# Nanobody replacements against a RelE/StbE toxin

The target is a bacterial type II toxin-antitoxin system mRNA interferase toxin of the RelE/StbE family.

Target sequence: MKKKYIFSLTKNAEKQLADLEKDIRKRILKKLHFFQRQEDPLSSAKPLSHINAYRFRVGDYRIIVAKKDSNQLVILIVLKIGHRRDVYENFN

Starting nanobody binder, numbered sequentially: EVQLVESGGGLVQPGRSLTLSCAASGFTIGLLKMGWYRQAPGKQRELVAAISNGSPKYADSVKGRFTISRDNAKNSIYLQMNSLRPEDTALYYCAAGDYGDTPDYWGQGTQVTVSS

The two are predicted to dock like this:
């Protein structure tokens, strides 16, 4: 039985998303919707093992998530949304 | 595209309760900021309640009486309206947005009438 995946935005991530231009916000939300519906959304993400997180990519933007797993549900907690230049500085 | 369908409106007596439902299609509501708005005749549409992944927010006039909730499995939001008053009479709209200033998508509305 395949597990169901749900993205859940933190308050910080919601603010970061709100600060983006409209077109970029829509692109990111559309892509997260797309990833969520995949059989294994994390196959589209890069593991960031040093911080126990995963990174999704949408154009020049990166979405950092933490995984919270249970028997039938995986919650992908969106911690950060930002331009690749900013994300790499903060995590490399 | 996102479509929102409200239901559960009706005529009720003051002091009674009513639950509104909004079923969404075309997008996962867990990724959106969702809310309930209302518009009484001759008045501007006003925010009643909003929900995202943070704490719900309410208009001062409904705090303590109304509760917004979300069921991601049913892709739906709800508005539990308790201790209804005649002033709550309005057309109630479900709305969804991308965290910008104003909602992008609106339902057709469901009428709530509170009268003896």
């Amino acid at each position: 039985m395949k597990k169901k995946y749900i993205f859940s935005l933190t308050k910080n991530a919601e603010k970061q998303l709100a600060d983006l231009e409209k077109d970029i916000r829509k692109r990111i939300l559309k892509k997260l919707h797309f990833f969520q519906r995949q059989e294994d959304p994390l196959s589209s993400a890069k593991p960031l093992s040093h911080i126990n997180a995963y990174r999704f990519r949408v154009g020049d933007y990166r979405i950092i998530v933490a995984k919270k797993d249970s028997n039938q549900l995986v919650i992908l907690i969106v911690l950060k949304i930002g331009h690749r230049r900013d994300v790499y500085e903060n995590f490399n | 595209e996102v479509q929102l369908v409200e239901s559960g409106g009706g005529l009720v007596q003051p002091g009674r309760s009513l639950t509104l439902s909004c079923a969404a299609s075309g997008f996962t509501i867990g990724l959106l900021k969702m809310g309930w708005y209302r518009q009484a005749p001759g008045k501007q549409r006003e925010l009643v309640a909003a929900i995202s992944n943070g704490s719900p927010k309410y208009a001062d006039s409904v705090k303590g009486r109304f509760t917004i909730s979300r069921d991601n499995a049913k892709n739906s939001i709800y508005l539990q309206m308790n201790s209804l008053r005649p002033e709550d009479t309005a057309l109630y709209y479900c709305a969804a947005g991308d965290y910008g200033d104003t909602p992008d998508y609106w339902g057709q509305g469901t009428q709530v009438t509170v009268s003896s």

All structures and binding changes here are computed predictions, not measurements.

## Candidate 1

Is predicted binding worse or better with T28N and G100L?

Result: Far worse. Binder Thr28 hydrogen-bonds to target His33 and Gln36, while binder Gly100 grazes target Arg25. The variant has no reliable modelled placement, and neither replacement can be blamed individually.

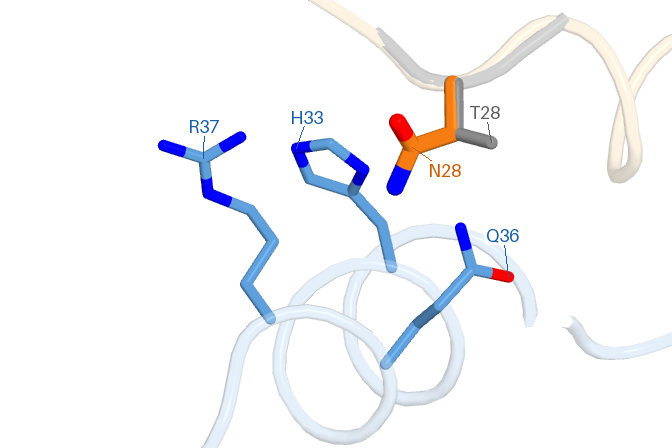
T28N overlaid on the baseline pose (old side chain gray, new orange), with target His33, Gln36 and Arg37 in blue. In every panel, a dashed line is a polar contact in that particular model; some don't hold up in repeat predictions, and the text doesn't count them.

## Candidate 2

What happens to predicted affinity when S52T is introduced?

Result: It holds about steady, so the baseline stays. Threonine retains serine's hydroxyl and its hydrogen bond to target Glu14, though binder Asp98 loses a backbone hydrogen bond to target Arg25.

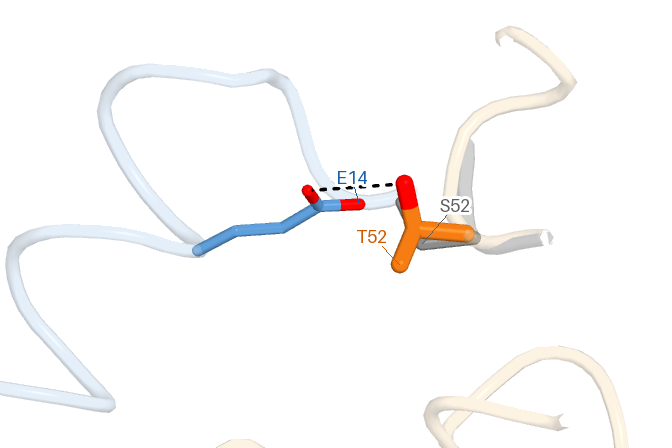
S52T beside target Glu14.

## Candidate 3

Should N53I and G100W go into affinity maturation?

Result: No; they are predicted to undermine binding severely. Binder Asn53 hydrogen-bonds to the backbone of target Leu9, which an isoleucine side chain cannot do. Tryptophan may also crowd the interface, but no dependable pose emerges to check either idea.

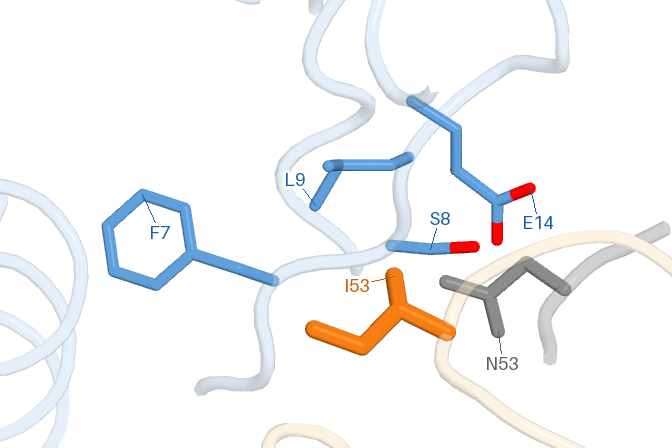
N53I near target Phe7, Ser8, Leu9 and Glu14.

## Candidate 4

What would you expect F27Q to do to binding strength?

Result: Probably weaken it, according to the prediction. Binder Phe27 rests against target Leu29, Lys30 and His33, whereas glutamine keeps only His33, suggesting that the broad ring matters. Binder Asp98 and Asp104 also lose salt bridges to target Lys22, although Asp98 pairs with target Lys26 instead.

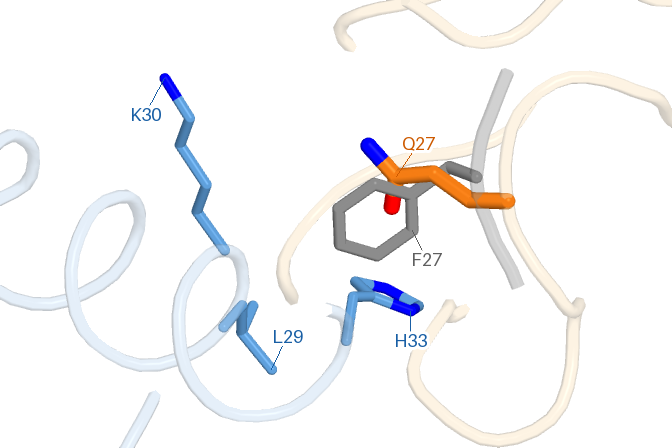
F27Q beside target Leu29, Lys30 and His33.

## Candidate 5

Would a variant with T28H and D98E lose its grip?

Result: Yes, its predicted grip loosens greatly. Binder Asp98 forms salt bridges with target Lys22 and Arg25. Glutamate keeps the charge, so its extra length or the bulkier histidine may be responsible; the pose is too uncertain to tell.

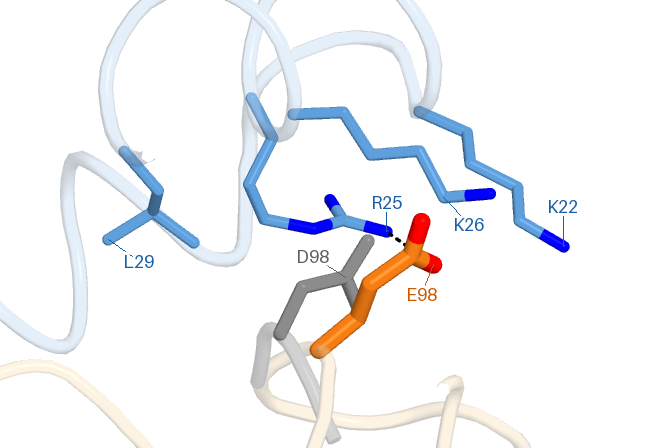
D98E among target Lys22, Arg25, Lys26 and Leu29.

## Candidate 6

Is modelled binding worse or better with L31I and Y99L?

Result: Much worse, with no convincing pose. Binder Leu31 lies against target Leu32 and His33, and binder Tyr99 against target Leu9, Glu14, Leu17 and Ala18. Both replacements are hydrophobic, so shape may matter at either site.

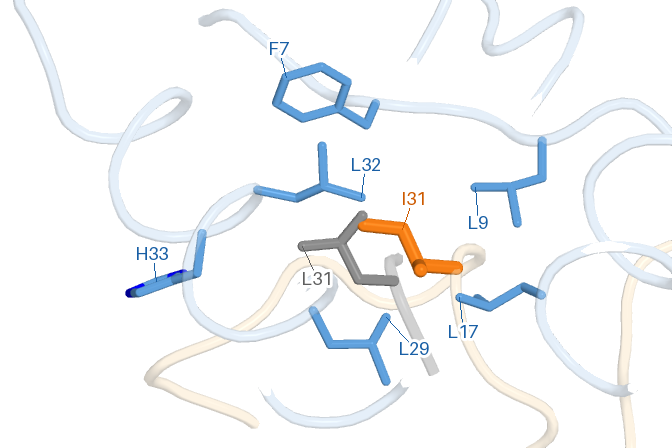
L31I near target Leu29, Leu32 and His33.

## Candidate 7

What happens to affinity with L31F and D98E?

Result: Predicted affinity falls sharply. Both replacements enlarge side chains already touching the target, which could disturb the fit, but their new contacts cannot be modelled reliably.

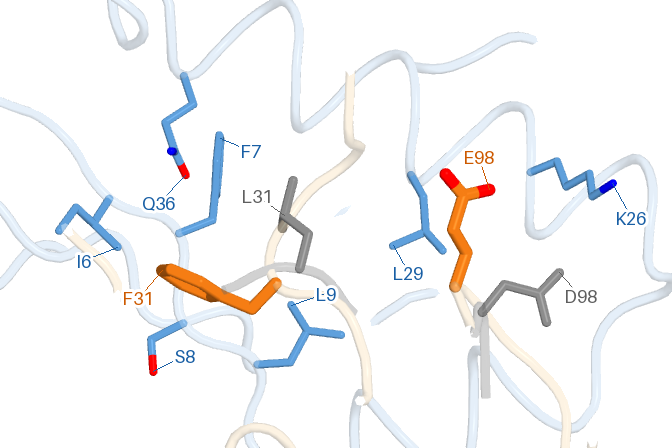
L31F and D98E overlaid on the baseline pose, near target Phe7, Leu9, Lys26 and Leu29.

## Candidate 8

Should Y99K be carried forward?

Result: No; predicted binding suffers badly, and no trustworthy pose remains. A flexible, charged lysine is probably a poor substitute for a ring lying against hydrophobic target Leu9, Leu17 and Ala18.

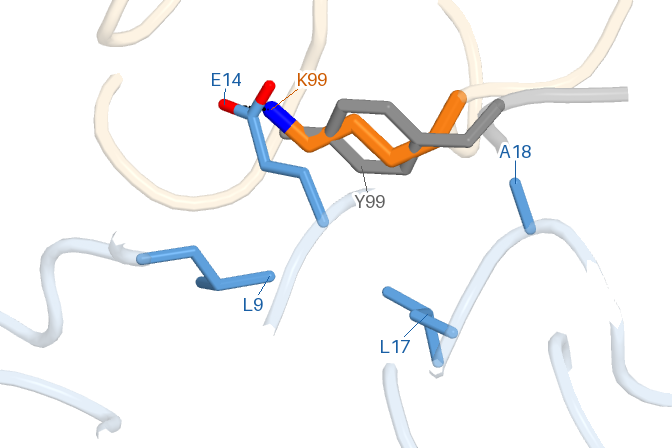
Y99K beside target Leu9, Glu14, Leu17 and Ala18.

## Candidate 9

What would you expect from L32E and D98Y?

Result: Much weaker predicted binding. L32E puts a charge where the binder brushes hydrophobic target Leu29, and D98Y removes the charge paired with target Lys22 and Arg25. The variant finds no clear placement, and the effects cannot be separated.

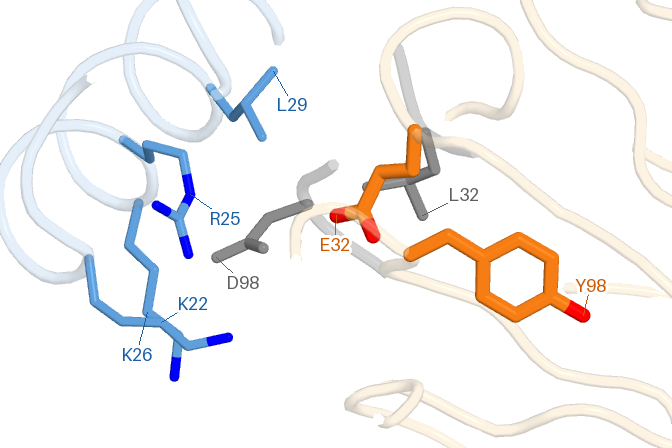
D98Y and L32E overlaid on the baseline pose, with target Lys22, Arg25, Lys26 and Leu29.

## Candidate 10

Would T28S and G54V loosen the binder's grip?

Result: No, its computed grip is about the same, and neither is kept. Binder Ser28 retains the hydrogen bond to target Gln36 but loses the backbone bond to target His33. Binder Val54 gains contact with target Lys11, possibly compensating.

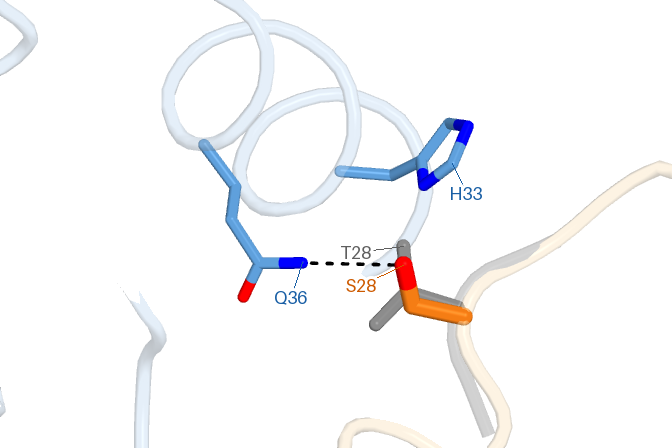
T28S beside target His33 and Gln36.

## Candidate 11

Is predicted binding worse or better with S52T and G54T?

Result: Better, and both enter the baseline. Binder Gly54 hardly reaches target Glu14, whereas Thr54 hydrogen-bonds to it and leans on target Lys11. Binder Thr52 keeps its bond to target Glu14 and adds packing there. Since S52T alone changes little, the new hydroxyl at 54 plausibly helps, perhaps jointly with Thr52.

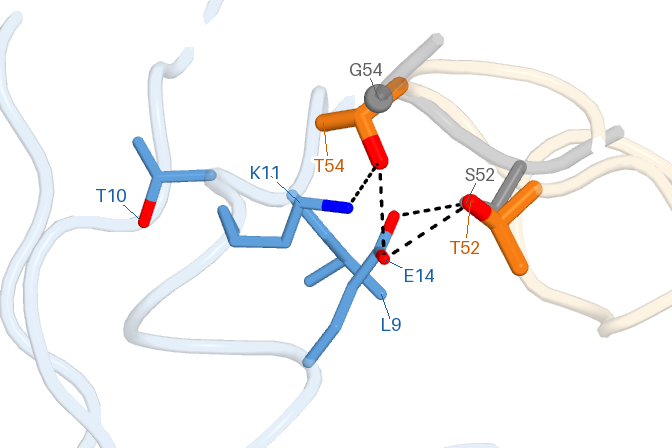
G54T and S52T beside target Leu9, Thr10, Lys11 and Glu14.

## Candidate 12

What happens to affinity when T28P is introduced?

Result: Predicted affinity rises, and proline is kept. Old and new residues both sit against target His33, and binder Asp98 gains packing on target Lys22. These contacts explain little; proline may stiffen the loop in a useful shape.

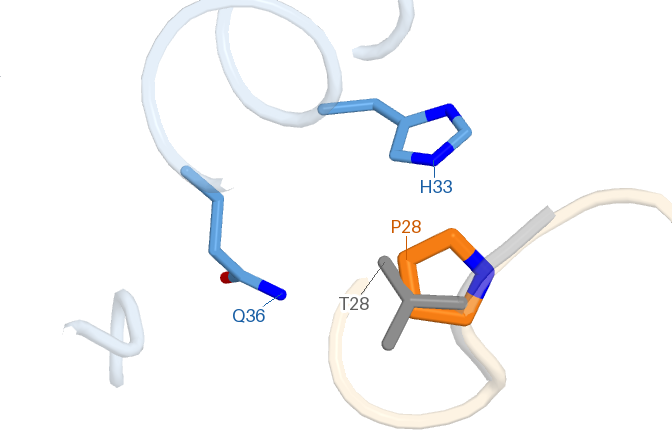
T28P beside target His33 and Gln36.

## Candidate 13

Should P56T and D98Y go into affinity maturation?

Result: Yes; they boost predicted binding and join the baseline. Binder Tyr98 trades aspartate's salt bridges for packing against target Lys26 and Leu29, with a backbone hydrogen bond to target Arg25. Binder Tyr99 gains target Leu29 and loses Ala18.

Binder position 56 makes no lasting contact before or after, so tyrosine is the likelier contributor, though it is not isolated. Candidate 9's loss may therefore reflect L32E or the earlier baseline.

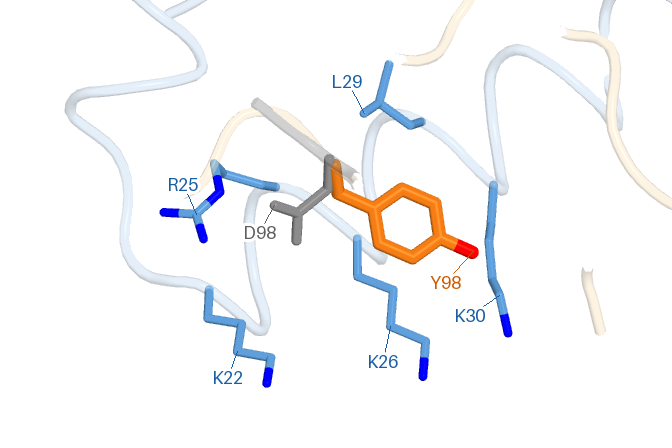
D98Y among target Lys22, Arg25, Lys26, Leu29 and Lys30.

## Candidate 14

What would you expect T52V and Y99W to do to binding?

Result: Weaken it greatly, by prediction. Binder Val52 lacks a hydroxyl and loses contact with target Glu14, while neighbouring contacts rearrange. Binder Trp99 touches the same residues as tyrosine. This points toward the lost hydrogen bond, although tryptophan's bulk could contribute.

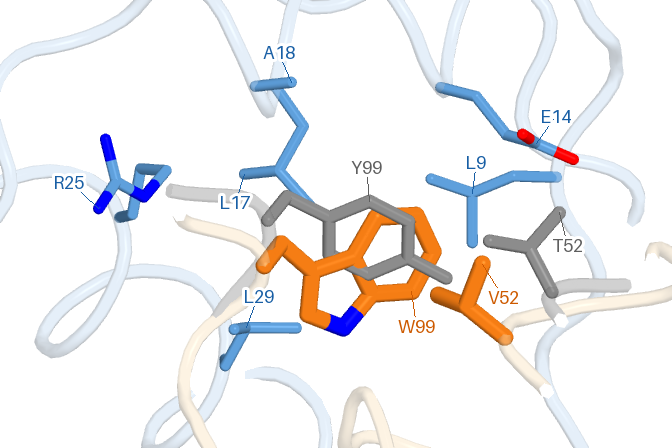
Y99W and T52V near target Leu9, Glu14, Leu17 and Leu29.

## Candidate 15

Would a variant with N53R and G100Q lose its grip?

Result: Yes, its modelled grip loosens drastically, leaving no credible pose. In the baseline, binder Asn53 hydrogen-bonds with target Ser8, Leu9 and Glu14, and arginine may be too long for that arrangement. However, every candidate replacing binder Gly100 also fares badly, so either replacement could be responsible.

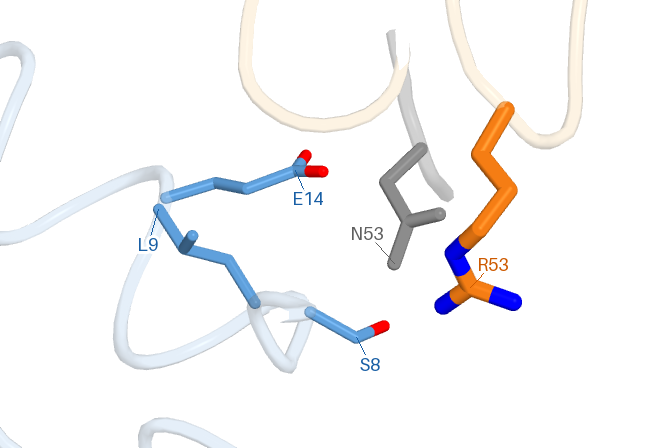
N53R beside target Ser8, Leu9 and Glu14.

## Candidate 16

Is predicted binding worse or better with G30N and Y98F?

Result: Neither; it is about unchanged, and the baseline stays. Binder Phe98 preserves tyrosine's contacts, suggesting that the hydroxyl is dispensable. Binder Asn30 adds hydrogen bonds to target Gln36 and the backbone of target Phe7, without evident benefit.

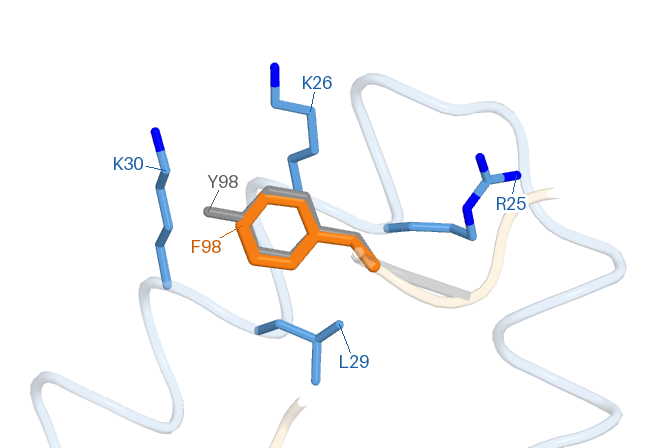
Y98F beside target Arg25, Lys26, Leu29 and Lys30.

## Candidate 17

What happens to affinity when F27G is introduced?

Result: Predicted affinity falls. Glycine gives up the ring's packing against target Leu29, Lys30 and His33, only skimming the histidine. A new salt bridge from binder Glu1 to target Lys30 apparently cannot compensate.

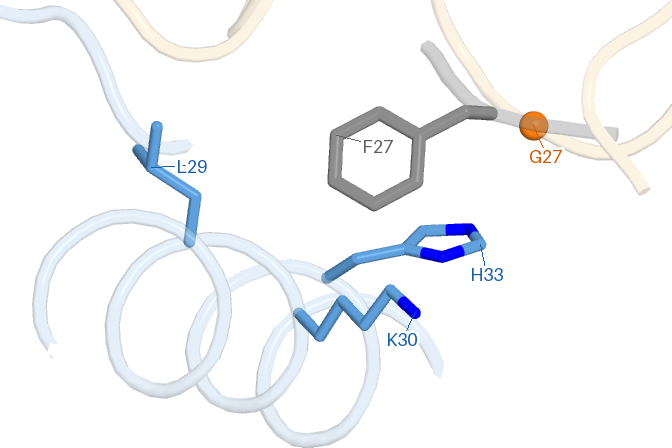
F27G beside target Leu29, Lys30 and His33.

## Which design comes out best?

Candidate 13 carries T28P, S52T, G54T, P56T and D98Y. Its interface is confidently modelled, and its predicted binding is far better than the starting design's.

Final sequence: EVQLVESGGGLVQPGRSLTLSCAASGFPIGLLKMGWYRQAPGKQRELVAAITNTSTKYADSVKGRFTISRDNAKNSIYLQMNSLRPEDTALYYCAAGYYGDTPDYWGQGTQVTVSS

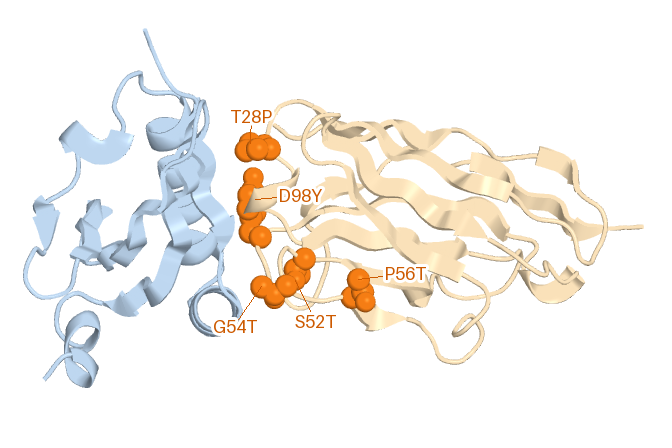
The final complex, with the target pale blue, the binder pale orange and the replaced side chains as orange spheres.

## What does this target want from a binder?

The predictions favor aromatic rings against the target's helices. Binder Phe27 covers target Leu29, Lys30 and His33; tyrosine or phenylalanine at binder position 98 meets target Lys26 and Leu29; and binder Tyr99 spans target Leu9, Glu14, Leu17 and Leu29. Binder Pro28 and Leu31 add packing around target His33.

They also favor compact hydrogen-bonding side chains: binder Thr52 and Thr54 offer hydroxyls to target Glu14, and binder Asn53 engages the target strand at Ser8 and Leu9. Binder Asp104 supplies a salt bridge to target Lys22.

The predictions argue against glutamine or glycine at binder position 27 and lysine at 99. Removing the binder's hydroxyl at 52, or replacing its Leu31, Leu32, Asn53 or Gly100, also looks risky, though that evidence comes only from paired replacements.